# Substitutions in a minibinder against an immunity protein 52 domain

An exposed strand edge asks a binder for precisely aligned backbone hydrogen bonds, while a helical surface asks for side chains that cover its hydrophobic patches without stranding its polar groups. This site on the Immunity protein 52 domain-containing protein posed both problems to a 64-residue minibinder. Nothing was measured in the lab: the structures and the effect of every substitution were computational predictions.

Target sequence: MSITNPQVIDIWVIPTWEPSNIVLIISDHLEWGDKAQQGEHLQLLQDKINTYVAFIESGEIYTEIPGALGKSPLIRINGLYELPEQGEFFIDRAAEVLKEVGIRLEFVLDENETIRNM

Starting binder: MKIPEFIRKMPQGTPEFRFLLKVAQQAEREGTYEIKDKPSNAEKNSPLQLAVTRLYNRLFGIPN

Backbone model:
Amino acid sequence: MSITNPQVIDIWVIPTWEPSNIVLIISDHLEWGDKAQQGEHLQLLQDKINTYVAFIESGEIYTEIPGALGKSPLIRINGLYELPEQGEFFIDRAAEVLKEVGIRLEFVLDENETIRNM
Amino acid sequence: MKIPEFIRKMPQGTPEFRFLLKVAQQAEREGTYEIKDKPSNAEKNSPLQLAVTRLYNRLFGIPN
């Protein structure tokens, strides 16, 4: 349940408009703060991403989500707050690593208390 | 939307709970979805996972 429990897969969705995809969602409600807090936040995120990668690579995804068989996995981080510069760098590099094995990774800024775009 | 038992036991009114529900509601509008109620049991020792961990370590220099 959310980024503070890195051993849990939060949410999955098979989108109606792209049913060839299986999206595994990380819920990230944390602010980024100063440099020390950013490091701690990215450590949680890295651990969470690795849990999601393991869920895919082990095949647990097909046991837990039979409809995922044959679909392209996307790890989506739904963040309440905008990525800092180091967070953008980390996500971009991690996405390159994962793409080589057919796993997509993206960060999506959701609506937050400072900016609403709904 | 069906709320799993462990979600109902979370402290209500926290940013964590409120945001999780918002994300779940968006997923429900997006398609067929589920909020998971079990930890993953998969091992985290593959070369791919280690590569992601090494990237974090290079960026921050923090042992895992």

In the starting model, the binder's strand paired with the target around W12, its second helix lay over target I11 and N78, and its third helix rested against the target's helices. Each step was made on the best design so far.

## Step 1: Q to Y at position 49

Binder Q49, in the third helix, touched target N50, V53 and A54 and hydrogen-bonded to N50 and E57. Tyrosine was predicted to be tolerated, without gain, so the starting design stayed. It touched only target N50, suggesting that glutamine's bonds were dispensable.

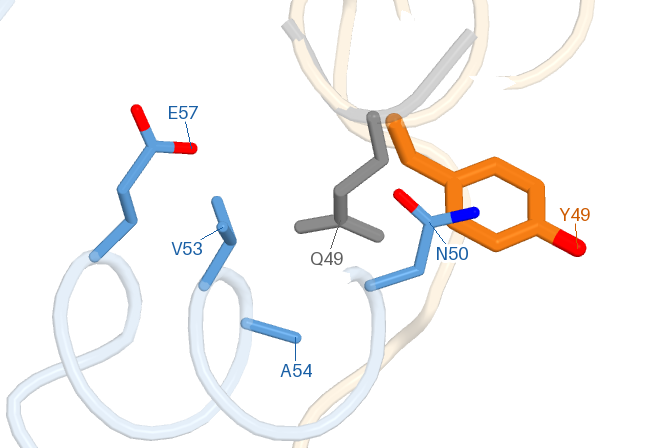
Q to Y at position 49, with the old side chain gray, the new one orange, and target N50, V53, A54 and E57 blue. Only one of the repeated predictions is pictured each time, with dashes for its possible hydrogen bonds; a bond that most other predictions lack is treated as absent in the text.

## Step 2: F to H at position 19 and L to M at position 59

Binder F19, in the second helix, lay against target D28, H29, N78, G79, L80 and D110. Binder L59, in the third, met target F89 and F90. The variant was a far better predicted binder and became the best design so far.

Histidine kept the ring contacts and hydrogen-bonded to target D110 and the backbone of D28 and N78, while methionine also reached target Q86. A polar ring plausibly satisfied groups that phenylalanine merely covered, but neither substitution was tested alone.

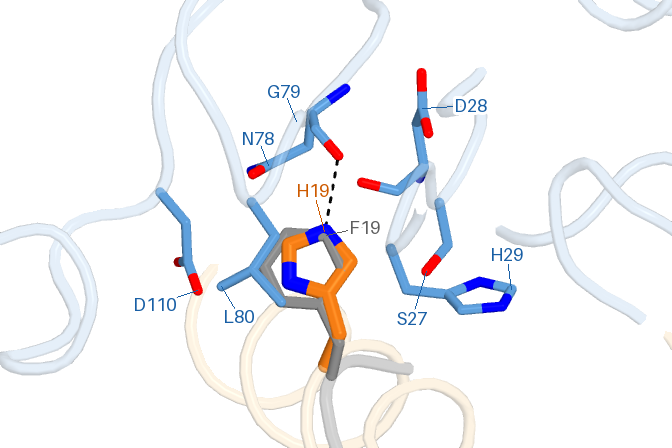
F to H at position 19, among target D28, H29, N78 and D110.

## Step 3: E to P at position 34 and K to I at position 36

Binder E34, in the strand, paired its backbone with target W12. In the following loop, K36 paired with target D10 and formed a salt bridge to E64. Together the substitutions were predicted to be severely damaging and were dropped.

Proline retained a backbone hydrogen bond to target W12, and isoleucine met target W12, F55 and I65 but lost D10 and E64. Proline's lack of an amide hydrogen may have weakened the pairing, though the loss of lysine could matter as much.

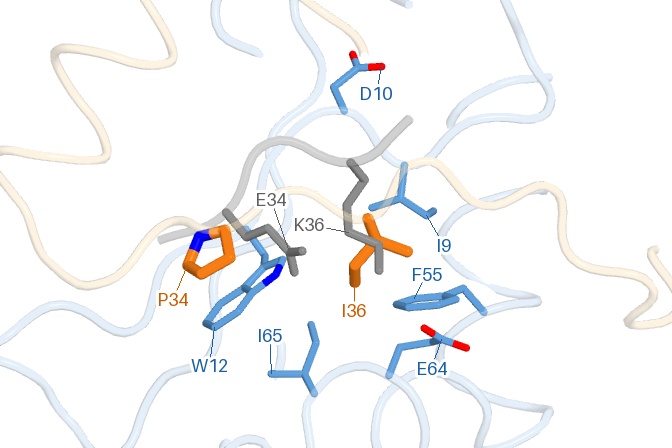
E to P at position 34 and K to I at position 36, near target D10, W12, F55 and E64.

## Step 4: Y to V at position 33

Binder Y33, also in the strand, rested on target V13. Valine was predicted to destabilize the complex greatly, so tyrosine remained. Valine still touched target V13, but binder T32 lost target W12 and binder K36 lost its pairing with target D10. The large ring probably helped hold this stretch in place.

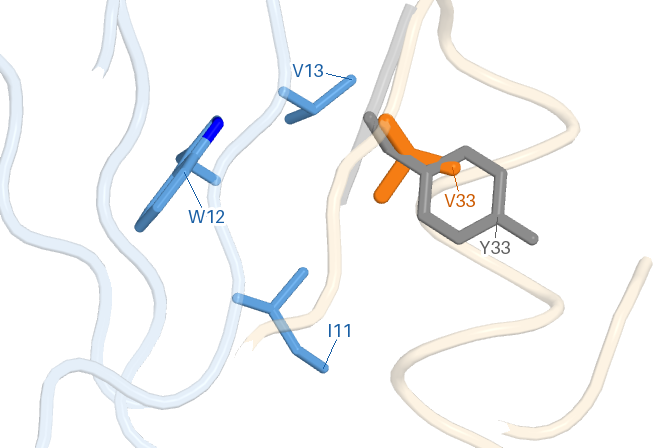
Y to V at position 33, beside target I11, W12 and V13.

## Step 5: M to Y at position 10

Binder M10, in a loop, had no lasting contact with the target. Tyrosine was predicted to be advantageous and was carried forward. It settled against target M1, as did binder F17, while binder L20 gained target S2 and S27. The ring may have organized a small hydrophobic cluster around the target's N terminus.

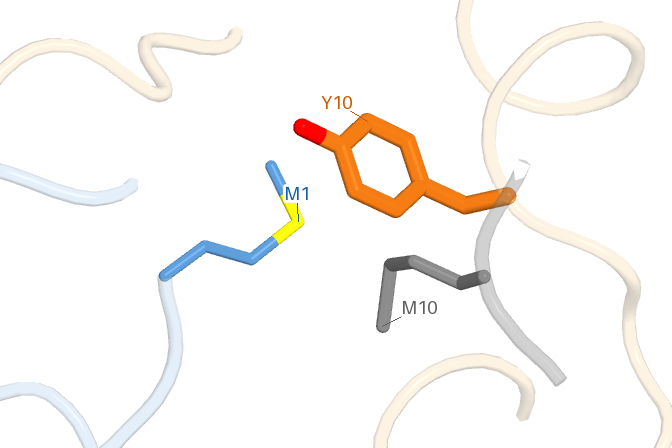
M to Y at position 10, beside target M1.

## Step 6: E to S at position 16 and K to R at position 22

In the second helix, binder E16 hydrogen-bonded to target S2 and T4, and binder K22 grazed target D110 and N112. The pair was predicted to be neutral and was not kept. Serine gave up those bonds and touched target M1 and H29, while arginine formed salt bridges with target D110 and E113. Either the effects cancelled or neither mattered much.

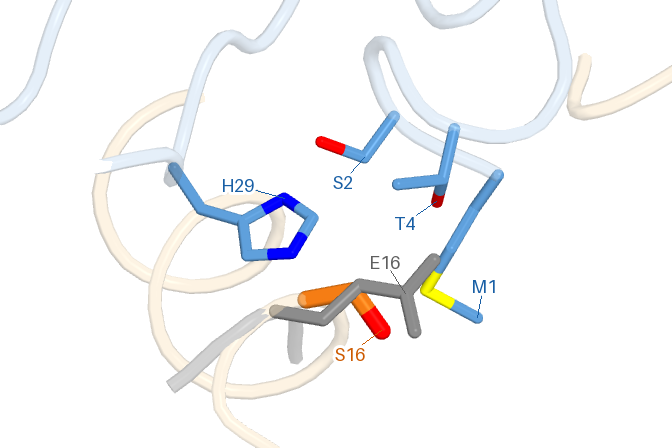
E to S at position 16, near target M1, S2, T4 and H29.

## Step 7: M to W at position 1

The binder's own M1 only brushed the target's M1. Tryptophan made a far poorer predicted binder and was discarded. It found no stable partner, and binder F17, H19 and Q26 lost interactions with target M1, D28 and N78, respectively. An indirect disturbance is possible, but the contacts did not readily explain so large an effect.

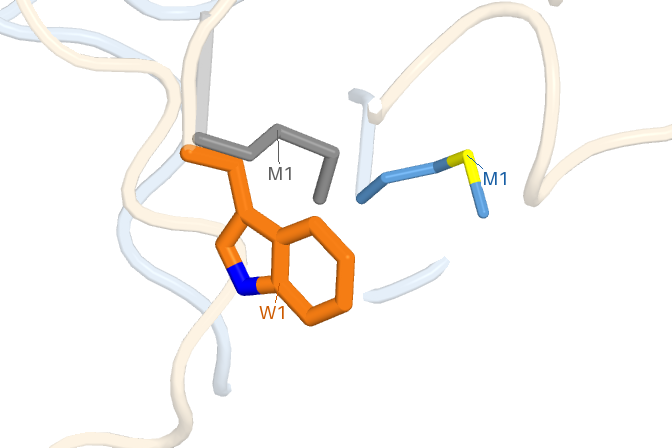
M to W at binder position 1, with target M1.

## Step 8: Q to T at position 49

Binder Q49 still lay across target N50, V53 and A54 and bonded to E57. Threonine was predicted to stabilize the complex, and this became the best design so far. It kept the backbone hydrogen bond to target N50 and the packing against N50 and V53, but added nothing. A compact side chain may have been cheaper to order than glutamine while preserving contacts that tyrosine had lost.

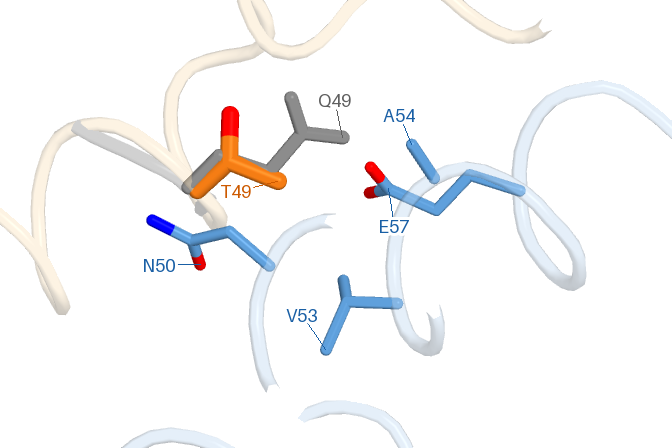
Q to T at position 49, facing target N50, V53, A54 and E57.

## Step 9: D to L at position 37 and M to V at position 59

Binder D37, in a loop, skimmed target M1 and V8, while binder M59 lay against target Q86, F89 and F90. The combination was predicted to be damaging and was set aside.

Leucine packed against target M1, V8 and D10 and added backbone bonds to I9 and D10, but valine reached only target F89. Its shorter reach and weaker helix preference may have outweighed those gains, although the altered loop could also have been responsible.

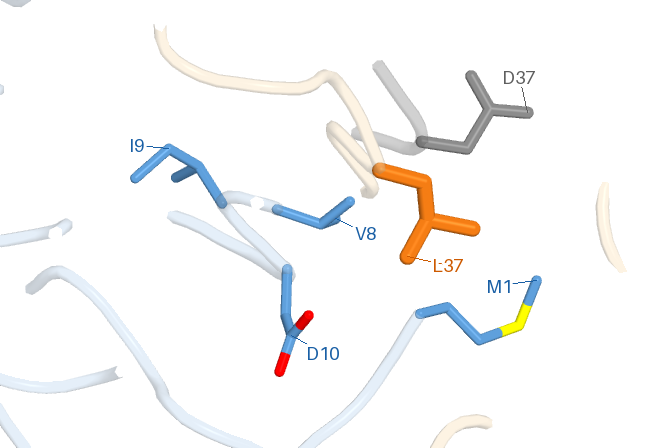
D to L at position 37, near target M1, V8, I9 and D10.

## Step 10: E to V at position 43

Binder E43, another loop residue, scarcely reached target A54. Valine left predicted binding about the same and was not adopted. Its contact was equally marginal, so charge and shape probably counted for little here.

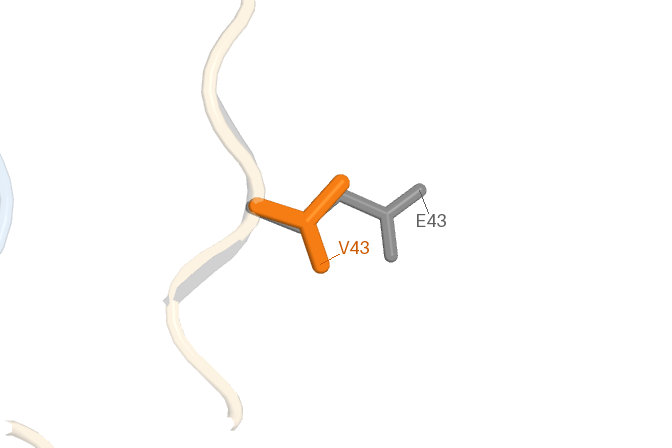
E to V at position 43, with no target residue close enough to draw.

## Step 11: P to N at position 15 and Q to N at position 26

In the second helix, binder P15 grazed target H29 and binder Q26 hydrogen-bonded to target D110. The substitutions were predicted to be tolerated, leaving the best design unchanged. Binder N15 stayed peripheral, and the shorter N26 fell out of contact. Binder H19 bonded to target D110, perhaps compensating.

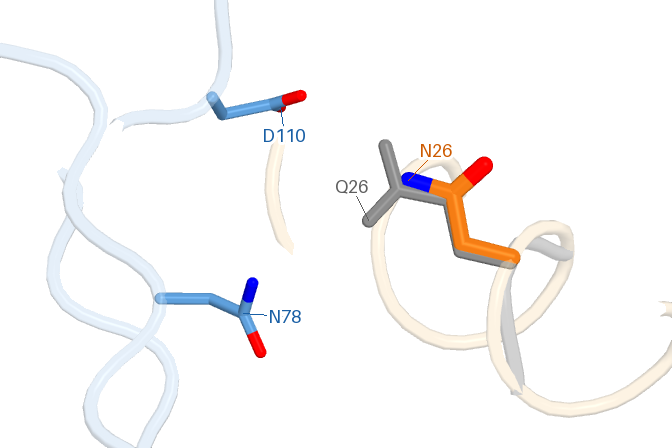
Q to N at position 26, with target N78 and D110.

## Step 12: E to D at position 30 and V to P at position 52

Binder E30, ending the second helix, touched target V13 and P15, bonded to the backbone of T16 and formed a salt bridge with R76. Binder V52, within the third helix, met target N50. This pair was predicted to destabilize the complex sharply and was rejected.

Aspartate kept target T16 and touched W17 but lost V13, P15 and R76. Proline still met target N50, yet binder K44 lost contacts with target D47, N50 and T51. A shortened acid and a proline-strained helix were both plausible causes.

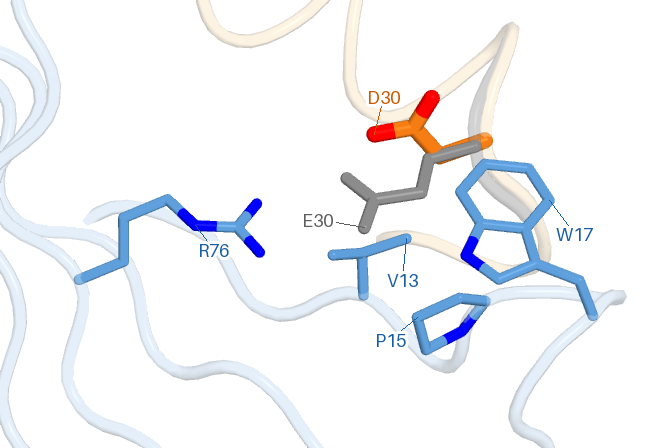
E to D at position 30, among target V13, P15, W17 and R76.

## Step 13: E to D at position 16

Binder E16 still bonded to target S2 and T4. Aspartate was predicted to make little difference, so glutamate stayed. Like serine, it touched target M1 and H29 without those bonds, which suggested that they contributed little.

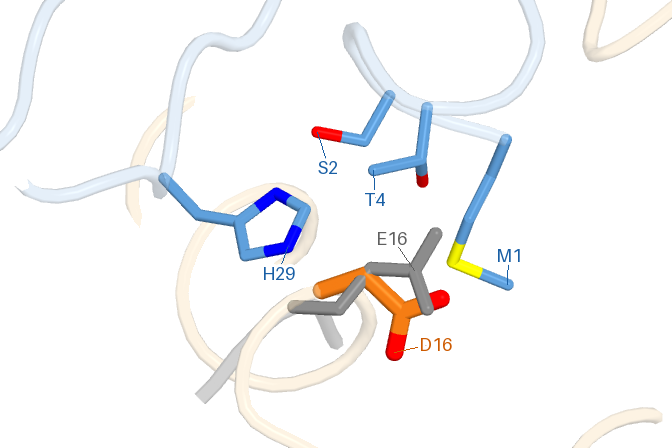
E to D at position 16, near target M1, S2, T4 and H29.

## Step 14: L to Y at position 48

Binder L48, in the third helix, nestled among target V53, E57, V97, L98 and V101. Tyrosine gave a comparable predicted binder and was not retained. It touched target E100 and V101, while binder A51 and V52 picked up target V97 and L98, respectively. These neighbours apparently made up for the lost packing.

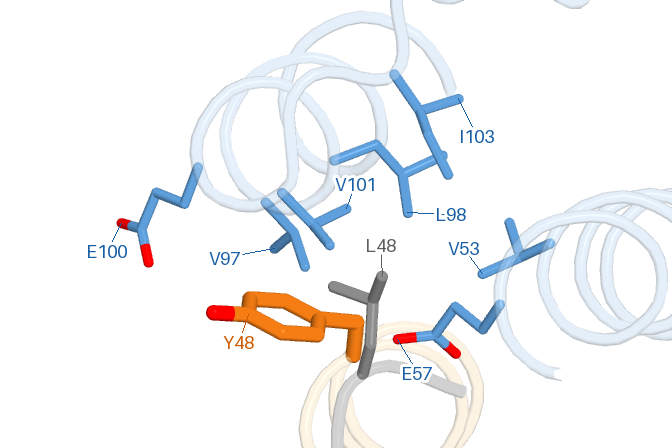
L to Y at position 48, with target V53, V97, L98, E100 and V101.

## Step 15: Y to I at position 10

Binder Y10 rested against target M1. Isoleucine produced a poorer predicted binder, and tyrosine was kept. Isoleucine also touched target M1, but the contacts that binder F17 and L20 had gained with tyrosine disappeared. This supported the idea that the ring helped position its neighbours.

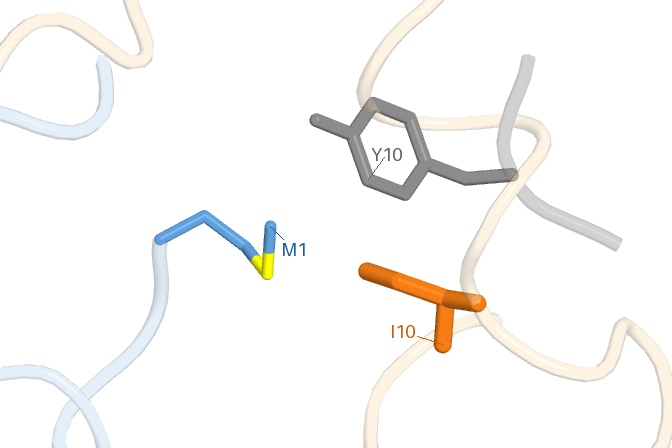
Y to I at position 10, beside target M1.

## Step 16: E to L at position 34

Binder E34 engaged target W12 through backbone pairing, packing and a side-chain hydrogen bond. Leucine was predicted to be tolerated but was not carried forward. It kept the pairing and packing, implying that these mattered more than the carboxylate.

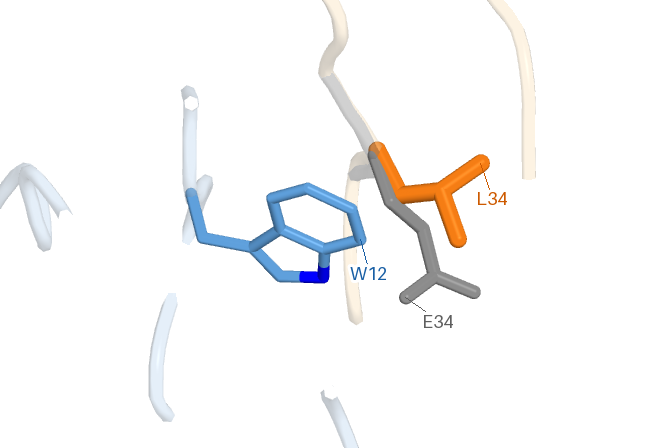
E to L at position 34, against target W12.

## The design with Y10, H19, T49 and M59

The best design overall came from step 8 and was a far better predicted binder than the start. It carried M to Y at position 10, F to H at position 19, Q to T at position 49 and L to M at position 59, and its interface was modelled with confidence.

Final binder: MKIPEFIRKYPQGTPEFRHLLKVAQQAEREGTYEIKDKPSNAEKNSPLTLAVTRLYNRMFGIPN

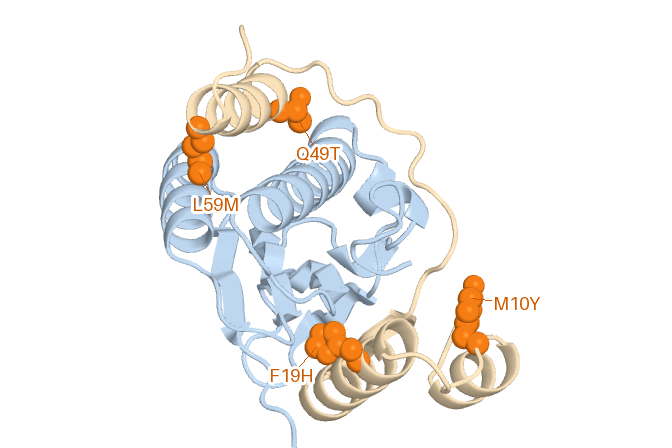
The whole final complex, with the target pale blue, the binder pale orange and the substituted side chains as orange spheres.

Along the strand edge from target D10 to I14, the predictions favored intact backbone pairing through binder positions 32, 34 and 36, with tyrosine rather than valine at 33. They also preferred tyrosine at binder position 10, against target M1, and compact threonine at 49, against target N50 and V53. A polar histidine at 19, near target D28 and N78, and a long methionine at 59, over target F89 and F90, were favored as a pair. Binder L55, Y56 and F60 also covered the target's helices but were never varied.

Binder positions 15, 16, 22, 26, 43 and 48 accepted the alternatives tried, and 34 accepted leucine. The predictions argued against tryptophan at position 1 and isoleucine at 10. They also disfavored the combinations that put proline into the strand or third helix while removing the salt bridge of binder K36 or E30, and the one that joined leucine at 37 with a short valine at 59.